User: Two sequences are on the table. The first is the target, an acylphosphatase from Alphaproteobacteria, possibly only one domain of it: MISDITTFSIEVKGRVQGVGYRAWVEKTAKNFDLVGWVMNCEDKSVRIKISGKKKNIKMFLIECYKGPIFSNVQDVKANETSFKKFKGFEIRF
The second is the starting binder, a 90-residue minibinder: SSELERLLEKLENAPISEIAKYAREVFRFIKENPLSEKEMKAANKVFERVKDRVEKAEKASGSVTTFNILMMILGLLSLLRFLSEKLKNQ

Modelled complex:
Amino acid sequence: MISDITTFSIEVKGRVQGVGYRAWVEKTAKNFDLVGWVMNCEDKSVRIKISGKKKNIKMFLIECYKGPIFSNVQDVKANETSFKKFKGFEIRF
Amino acid sequence: SSELERLLEKLENAPISEIAKYAREVFRFIKENPLSEKEMKAANKVFERVKDRVEKAEKASGSVTTFNILMMILGLLSLLRFLSEKLKNQ
Repeated sequence: MISDITTFSIEVKGRVQGVGYRAWVEKTAKNFDLVGWVMNCEDKSVRIKISGKKKNIKMFLIECYKGPIFSNVQDVKANETSFKKFKGFEIRF
Repeated sequence: SSELERLLEKLENAPISEIAKYAREVFRFIKENPLSEKEMKAANKVFERVKDRVEKAEKASGSVTTFNILMMILGLLSLLRFLSEKLKNQ
């Protein structure tokens, strides 16, 4: 029951800023019942932190390679971390 | 194209440690070049075979590296299916 809930830290590289990627992430995360946040980083990457069922996080990671129509995702690196609770999903600035 | 065929051959024959490298090259090629239906089917077949190898390795090791490689291959398969559907609807 509780063993399936976890947290992942995710870094997305490519042409992923200024192309609607964060909004796409928020929509996709909500569709998979995931909570956490997404933000643009100074190194031009996008950072995501999400919590939920591991099976849903896997499906989310698979979708991250697609992104919105004008994005160009080159790499997605995901690491499981200690569990962290979030109230909902938010875009951080 | 002969470049895609070369990249797919390298990917299919790559040891686990090299799969991410060649998968990224195929990924970039697919995004930069429209593919024929025949080319998409060839790429999908190679990715399915690579997926099976990586899946077995991930189950055996459980390593973070193998997990991320598996997610990359599954992501590329998902992208190929999306592009194939887009092509049929044009």
Where does the binder sit, and what holds it there?

Advisor: Everything here, from the structures to the effects on binding, is a model's computed estimate; nothing has been measured. In the predicted complex, the binder's helices 2 and 4 lie against a target helix (K58, L61, I62, E63, Y65, K66) and nearby strands (F8 and N72 to N79).

From helix 2, the binder's R24 forms a salt bridge with the target's D75, and F27 packs against Y65. Helix 4 supplies the rest. F67 rests on the target's F8, K58 and L61; N68 packs against K77 and A78 and hydrogen-bonds to A78's backbone. M71 covers K58 and L61, M72 meets Y65, L74 meets I62, and F82 lies against K66. So the site mixes greasy patches with charged and polar spots.

User: Start with a double variant, F27L with M71I. Does it weaken or strengthen binding to the target?

Advisor: Strengthens, by a large predicted margin, so this variant becomes the current lead. L27 still packs against the target's Y65 and also reaches Q74. I71 keeps L61, gives up K58 and picks up I62. Both new side chains are greasy and compact, which probably suits the greasy part of this surface. The mutations come together, so neither can claim the gain.

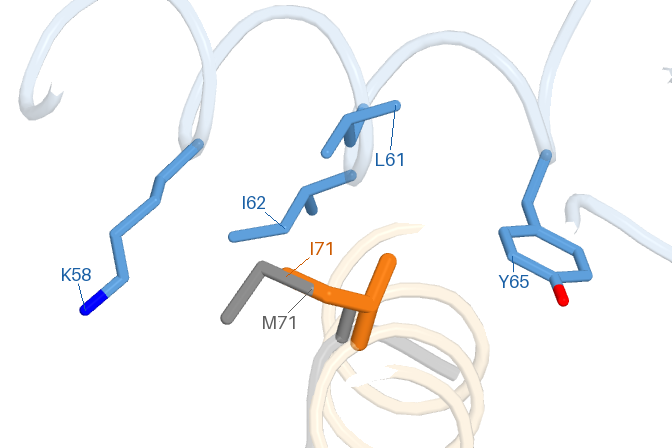
M71I on the binder, with the old side chain in gray, the new one in orange and the target's K58, L61, I62 and Y65 in blue. Throughout, dashed lines are the polar contacts of just the one model drawn; the discussion ignores those that don't recur across predictions.

User: Next, L74Y and L79A, both on helix 4. If it isn't too much trouble, could you let me know whether the pair is likely to hurt the interaction with the target?

Advisor: Yes, it likely hurts it, and badly; the current lead is kept. L74 packs against the target's I62, and Y74 still does. L79 only grazes K66, and A79 loses even that. Elsewhere, I71 gains Y65 while F82 lets go of K66. Tyrosine's extra bulk and polar hydroxyl may fit poorly beside I62, but the pair doesn't show which mutation does the harm.

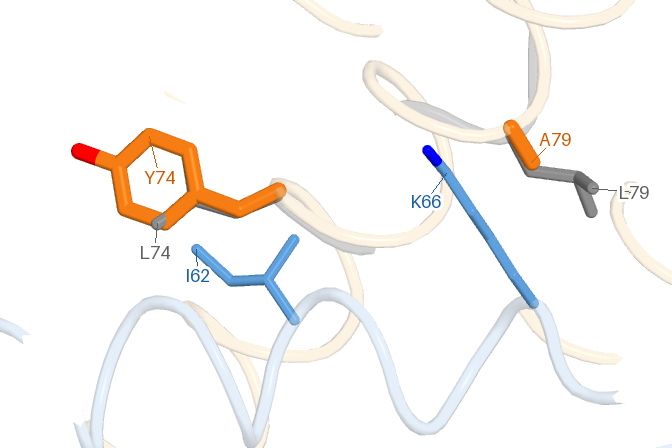
L74Y and L79A on the binder, with the target's I62 and K66.

User: Briefly: F67L plus F82L, and binding?

Advisor: Impairs it, with a large predicted drop, so the lead doesn't change. F67 lies across the target's F8, K58 and L61; L67 holds only F8. F82 packs against K66, and L82 has no lasting contact. Leucine is greasy too, but smaller than phenylalanine and without its flat ring, so lost coverage is a reasonable inference. How much each position contributes stays open.

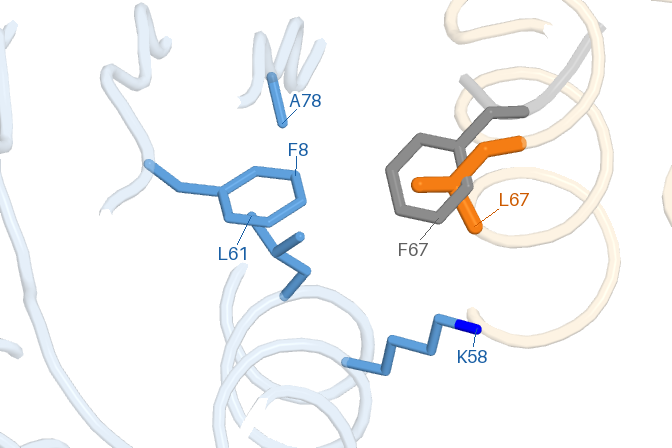
F67L on the binder, with the target's F8, K58, L61 and A78.

User: Now K31R on helix 2 with M72L on helix 4. Does this variant weaken or strengthen binding?

Advisor: Neither; it's predicted to hold steady, and the current lead stays in place. K31 hydrogen-bonds to the backbone of the target's K66. R31 bonds to Y65's backbone instead and packs against N72. L72 keeps M72's contact with Y65. Both swaps preserve the general character of the side chain, positive for positive and greasy for greasy, which may be why little changes.

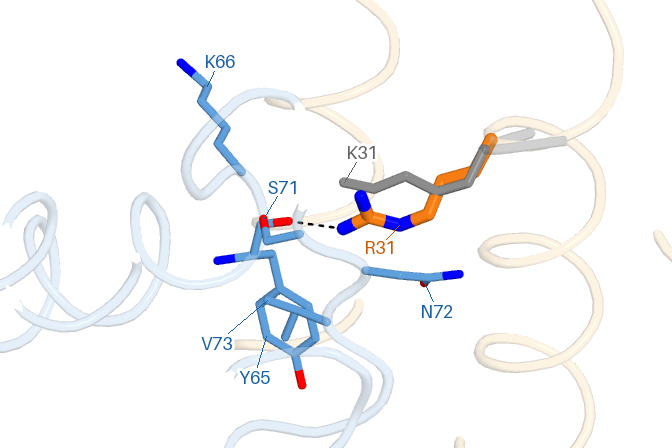
K31R on the binder, with the target's Y65, K66, S71, N72 and V73.

User: A triple variant: R24Y, K31S and F82Y. Is it likely to hurt the interaction with the target?

Advisor: Yes, it's expected to hurt it a great deal, and the lead carries on unchanged. R24 has its salt bridge with the target's D75, although the like-charged K77 is close by. Y24 turns to Q74, packing and hydrogen-bonding there. S31 trades the bond to K66's backbone for one to N72, Y82 loses K66, and L27 loses Y65. Tyrosine has no positive charge to offer D75, a likely part of the cost, though three mutations share the blame.

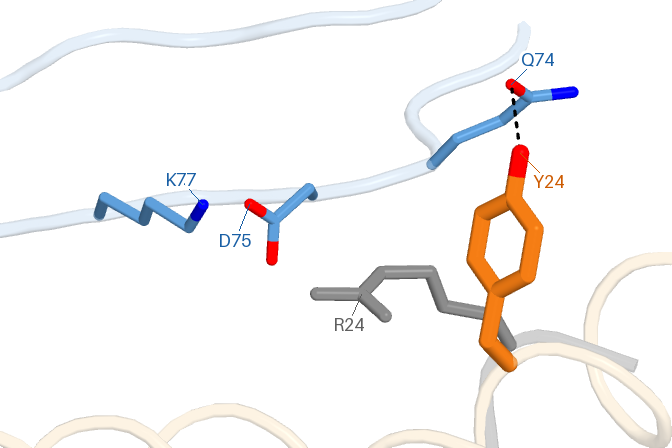
R24Y on the binder, with the target's Q74, D75 and K77.

User: Briefly: R24Y again, this time with K31M, and binding?

Advisor: Impairs it, again by a wide predicted margin; the current lead remains. The lead has R24 paired with the target's D75 and K31 bonded to K66's backbone. For Y24 and M31 the model gives no reliable placement, so their new contacts can't be read. What is certain is that both mutations remove a positive charge, and methionine can't make the side-chain hydrogen bond that lysine does. The two effects can't be separated.

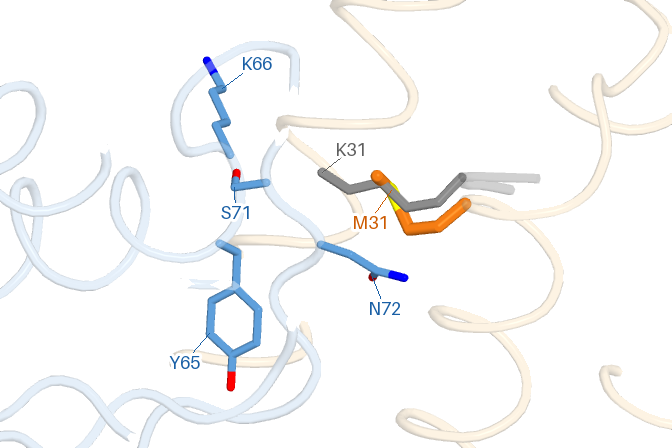
K31M on the binder, with the target's Y65, K66, S71 and N72.

User: Consider L27M, V64L and M72N together. Does this weaken or strengthen binding?

Advisor: Weakens, strongly so in the prediction, and the lead is retained. M27 loses L27's contacts with the target's Y65 and Q74. L64 packs against N79, where V64 only brushes A78 and N79. N72 still touches Y65 and adds hydrogen bonds to Y65 and to V76's backbone.

Around them, K31 swaps K66's backbone for N72, L76 gains Y65, I71 loses I62 and F82 loses K66. The new hydrogen bonds evidently don't make up for the rest. A polar asparagine against an aromatic ring may be part of the problem, but three mutations leave that uncertain.

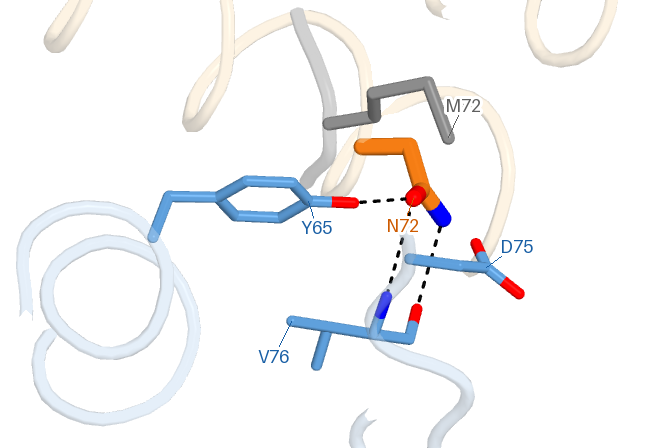
M72N on the binder, with the target's Y65, D75 and V76.

User: Then E5Q on helix 1 with V64T on helix 4. Is the pair likely to hurt the interaction?

Advisor: No, the interaction probably stays the same, and so does the current lead. Position 5 has no lasting contact with the target before or after. V64 merely skims the target's A78 and N79, and T64 does likewise. Threonine is close to valine in size, so a small effect at this edge is unsurprising.

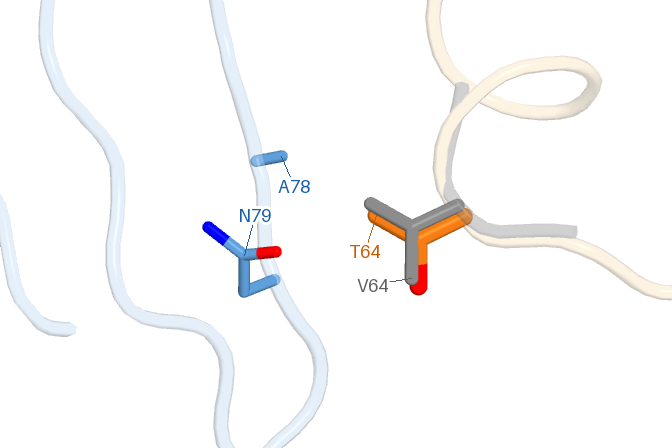
V64T on the binder, with the target's A78 and N79.

User: Briefly: R24S with L79F, and binding?

Advisor: Impairs it, plainly, according to the prediction; the lead is not replaced. S24 loses the salt bridge with the target's D75 and only touches Q74 lightly. F79 gives up the slight contact L79 has with K66. Serine is short and uncharged, so the missing charge pair is the likelier cause, though L79F could add to it.

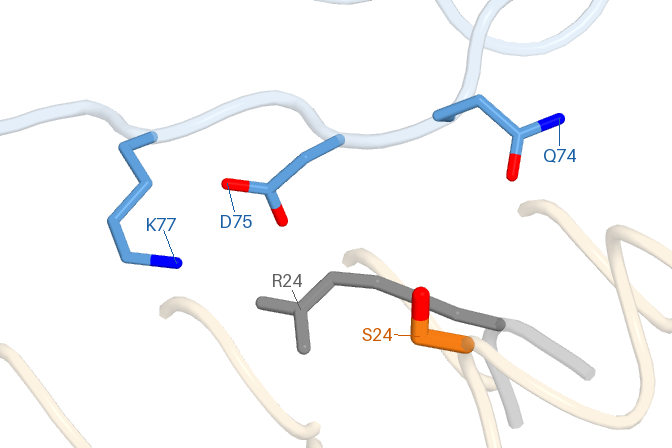
R24S on the binder, with the target's Q74, D75 and K77.

User: What about M72F and G75P, both on helix 4? Do they weaken or strengthen binding?

Advisor: Weaken, with a large predicted loss, so the current lead stands. M72 packs against the target's Y65, and G75 lightly touches I62 and Y65. Neither F72 nor P75 gets a dependable position in the model, so the contacts don't explain the result. Proline commonly disrupts helices, which makes G75P a natural suspect, but the pair can't prove it.

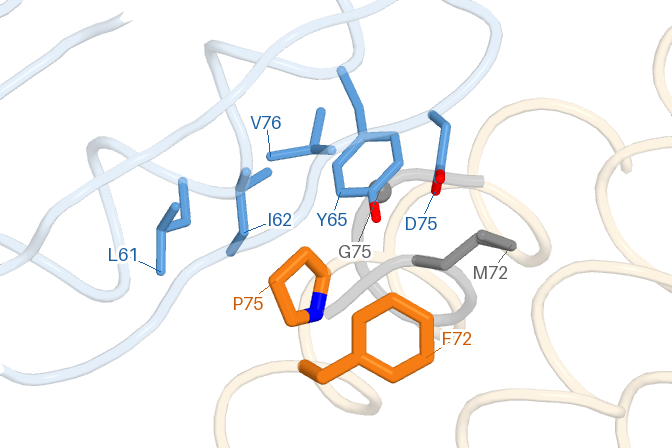
M72F and G75P on the binder, with the target's L61, I62, Y65, D75 and V76.

User: Try two larger side chains, N68W and I71Y. Are they likely to hurt the interaction with the target?

Advisor: Yes, severely, by the model's estimate, and the lead is unaffected. N68 packs against the target's K77 and A78 and bonds to A78's backbone; I71 sits on L61 and I62. The model can't place W68 or Y71 with any confidence. Both are much bulkier than what they replace, so crowding is a fair inference, but it can't be pinned on either one.

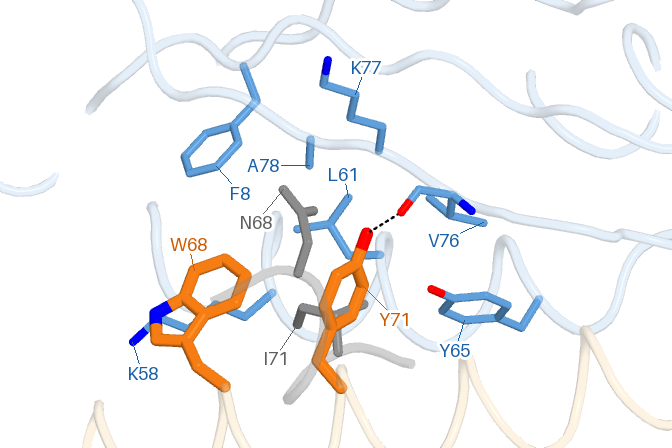
N68W and I71Y on the binder, with the target's F8, K58, L61, Y65, V76, K77 and A78.

User: Briefly: K31S with F82Q, and binding?

Advisor: No predicted effect to speak of, and the current lead continues. S31 hydrogen-bonds to the target's N72 in place of K66's backbone, so one polar contact stands in for another. Q82 still packs against K66, as F82 does. An aromatic ring therefore doesn't seem essential at position 82, at least alongside S31.

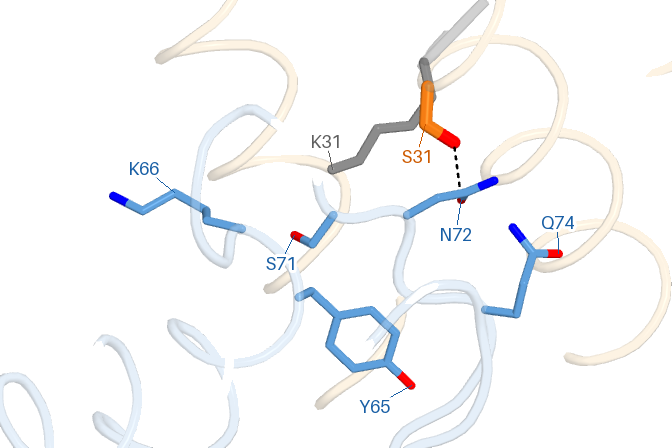
K31S on the binder, with the target's Y65, K66, S71, N72 and Q74.

User: Now K31N, M72L and F82D in one variant. Does it weaken or strengthen binding?

Advisor: Strengthens, by a plain predicted margin, and this variant takes over as the current lead. N31 gives up K66's backbone but packs against the target's N72, hydrogen-bonds to it, and bonds to V73's backbone. L72 keeps Y65. D82 still packs against K66 and adds a salt bridge, negative against positive, where F82 had no charge to offer. I71 also gains Y65.

M72L was neutral alongside K31R, which points toward N31 or D82 as the source of the gain, but doesn't settle it.

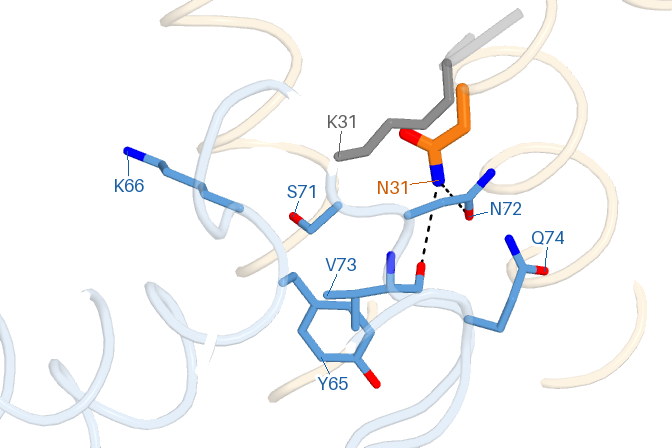
K31N on the binder, with the target's Y65, K66, S71, N72, V73 and Q74.

User: From this lead, take S36T, S63D and S78A. Is the trio likely to hurt the interaction?

Advisor: No, it's expected to make little difference, and the lead is kept as it is. Positions 36 and 63 lie in loops without lasting target contact, before or after. S78 hydrogen-bonds to the target's K66, while A78 only grazes I62 and K66. Alanine can't make that side-chain bond, so the bond seems to count for little, perhaps because D82 already engages K66.

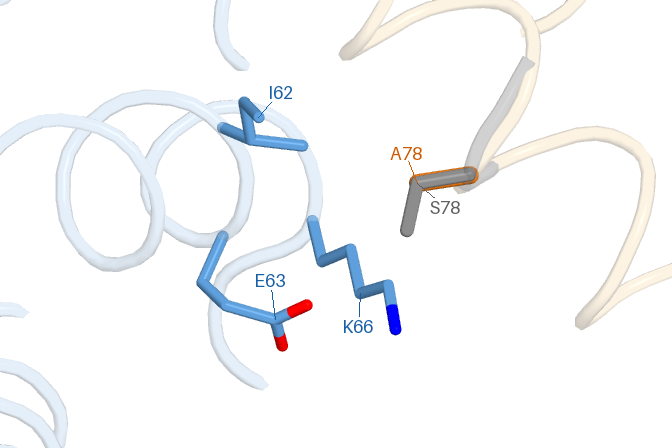
S78A on the binder, with the target's I62, E63 and K66.

User: Briefly: N68Q with L72F, and binding?

Advisor: Impairs it, heavily in the prediction; the current lead survives. Q68 keeps the hydrogen bond to the backbone of the target's A78 but no longer packs against K77 and A78. F72 still packs against Y65, yet L27 and I71 both lose their contact with that residue. Glutamine is longer than asparagine and phenylalanine bulkier than leucine, so a poorer fit is plausible at either position.

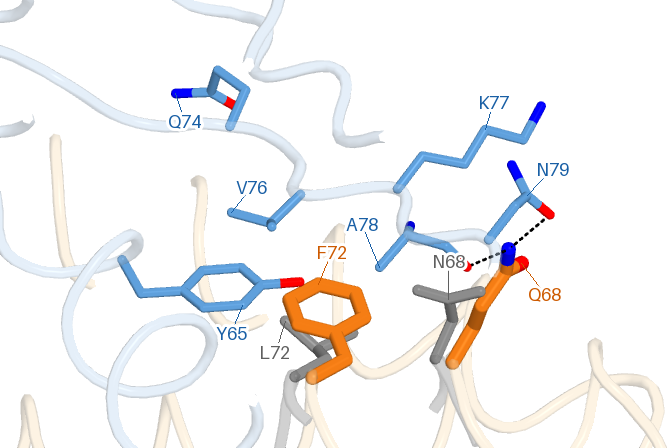
N68Q and L72F on the binder, with the target's Y65, Q74, V76, K77, A78 and N79.

User: Two charge reversals next, E9K on helix 1 and E48K on helix 3. Do they weaken or strengthen binding?

Advisor: Neither; binding is predicted to stay level, and the lead is unchanged. Both positions lack lasting contact with the target, with glutamate or with lysine. Reversing a charge away from the interface appears to matter little here.

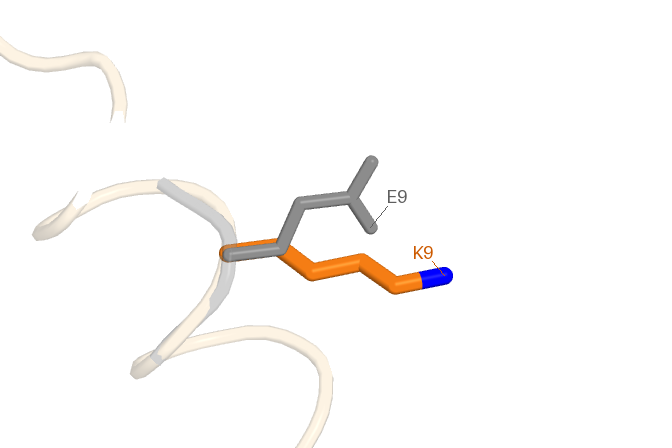
E9K on the binder, with no target residue close enough to be drawn.

User: Then N68G, L74S and D82E. Is this variant likely to hurt the interaction with the target?

Advisor: Yes, by a large predicted amount, so the current lead holds. G68 has no side chain, and the contacts N68 makes with the target's K77 and A78 disappear. S74 still touches I62, but it is smaller and more polar than leucine. E82 keeps both the packing and the salt bridge with K66. The loss at 68 is the clearest change, though L74S may well contribute.

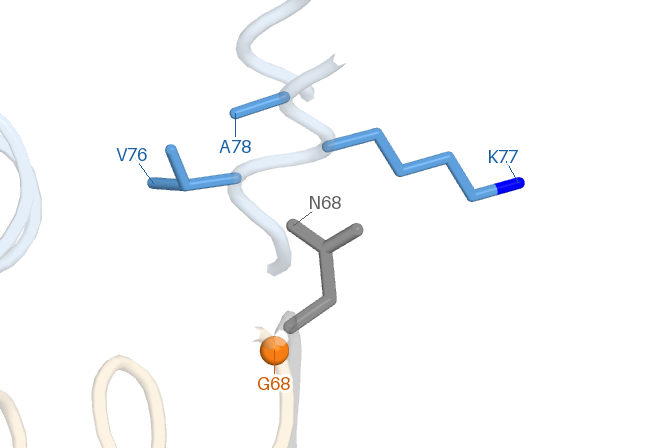
N68G on the binder, with the target's V76, K77 and A78.

User: Last, L27F with I71T. Briefly, what happens to binding?

Advisor: Impairs it, again by a large predicted margin, and the lead is not displaced. F27 loses L27's contacts with the target's Y65 and Q74. T71 keeps L61 and I62 but drops Y65; threonine is more polar than isoleucine, so it likely suits this greasy patch less. R24 gains a hydrogen bond to Q74's backbone, while N31 loses its contacts with N72. The two mutations can't be judged separately.

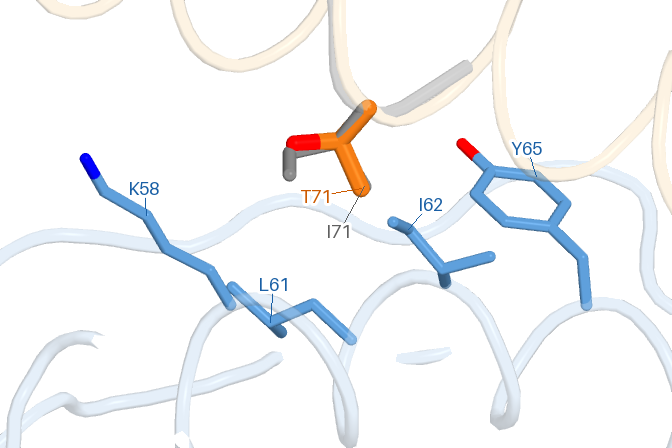
I71T on the binder, with the target's K58, L61, I62 and Y65.

User: Which design finishes as the best, and how does it differ from the start?

Advisor: The variant with K31N, M72L and F82D, built on F27L and M71I. It is predicted to bind far better than the starting design, and the model is confident of its interface. Whether it really binds is unknown. Its sequence is: SSELERLLEKLENAPISEIAKYAREVLRFINENPLSEKEMKAANKVFERVKDRVEKAEKASGSVTTFNILILILGLLSLLRDLSEKLKNQ

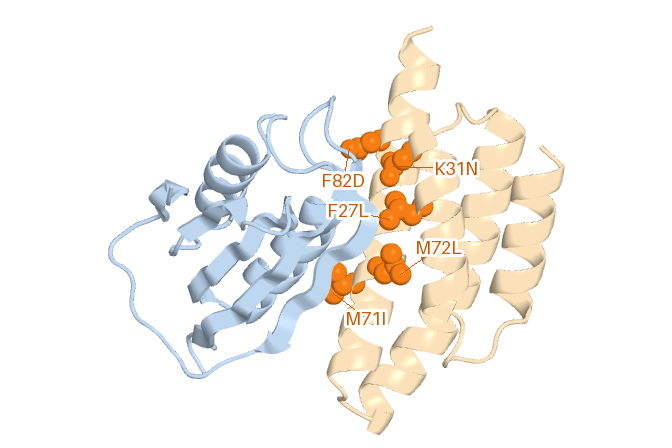
The whole final complex, with the target in pale blue, the binder in pale orange, and the side chains that differ from the start as orange spheres.

User: So what does this target want from a binder?

Advisor: The predictions favor a compact greasy core with polar and charged contacts around it. For the core, they favor leucine at 27, isoleucine at 71 and leucine at 72, gathered around the target's Y65, with I71 also covering L61 and I62. Every variant that moves away from L27 or I71 fares worse, though always with other mutations present. At 72, methionine and leucine look interchangeable, while asparagine and phenylalanine appear only in losing combinations. Keeping F67 against F8 and L61, and L74 against I62, is also favored, with the same caution.

Around that core, charge and size matter. A positive R24 suits the target's D75, and all three variants without it are predicted to be worse. N68 is best left alone: tryptophan, glutamine and glycine all feature in large losses. Position 31 is more forgiving. It accepts lysine, arginine or serine in some variants, and asparagine belongs to the best one. At 82, a negative side chain can pair with the target's K66; aspartate is in the best design, and glutamate keeps the contact, although its variant fails overall.

What to avoid, on this evidence, is bulk at 68 or 71, polar replacements in the greasy core, the loss of R24's charge, and probably proline at 75. Positions without lasting target contact, such as 5, 9, 36, 48 and 63, tolerate the changes tried, so they offer little leverage on predicted binding.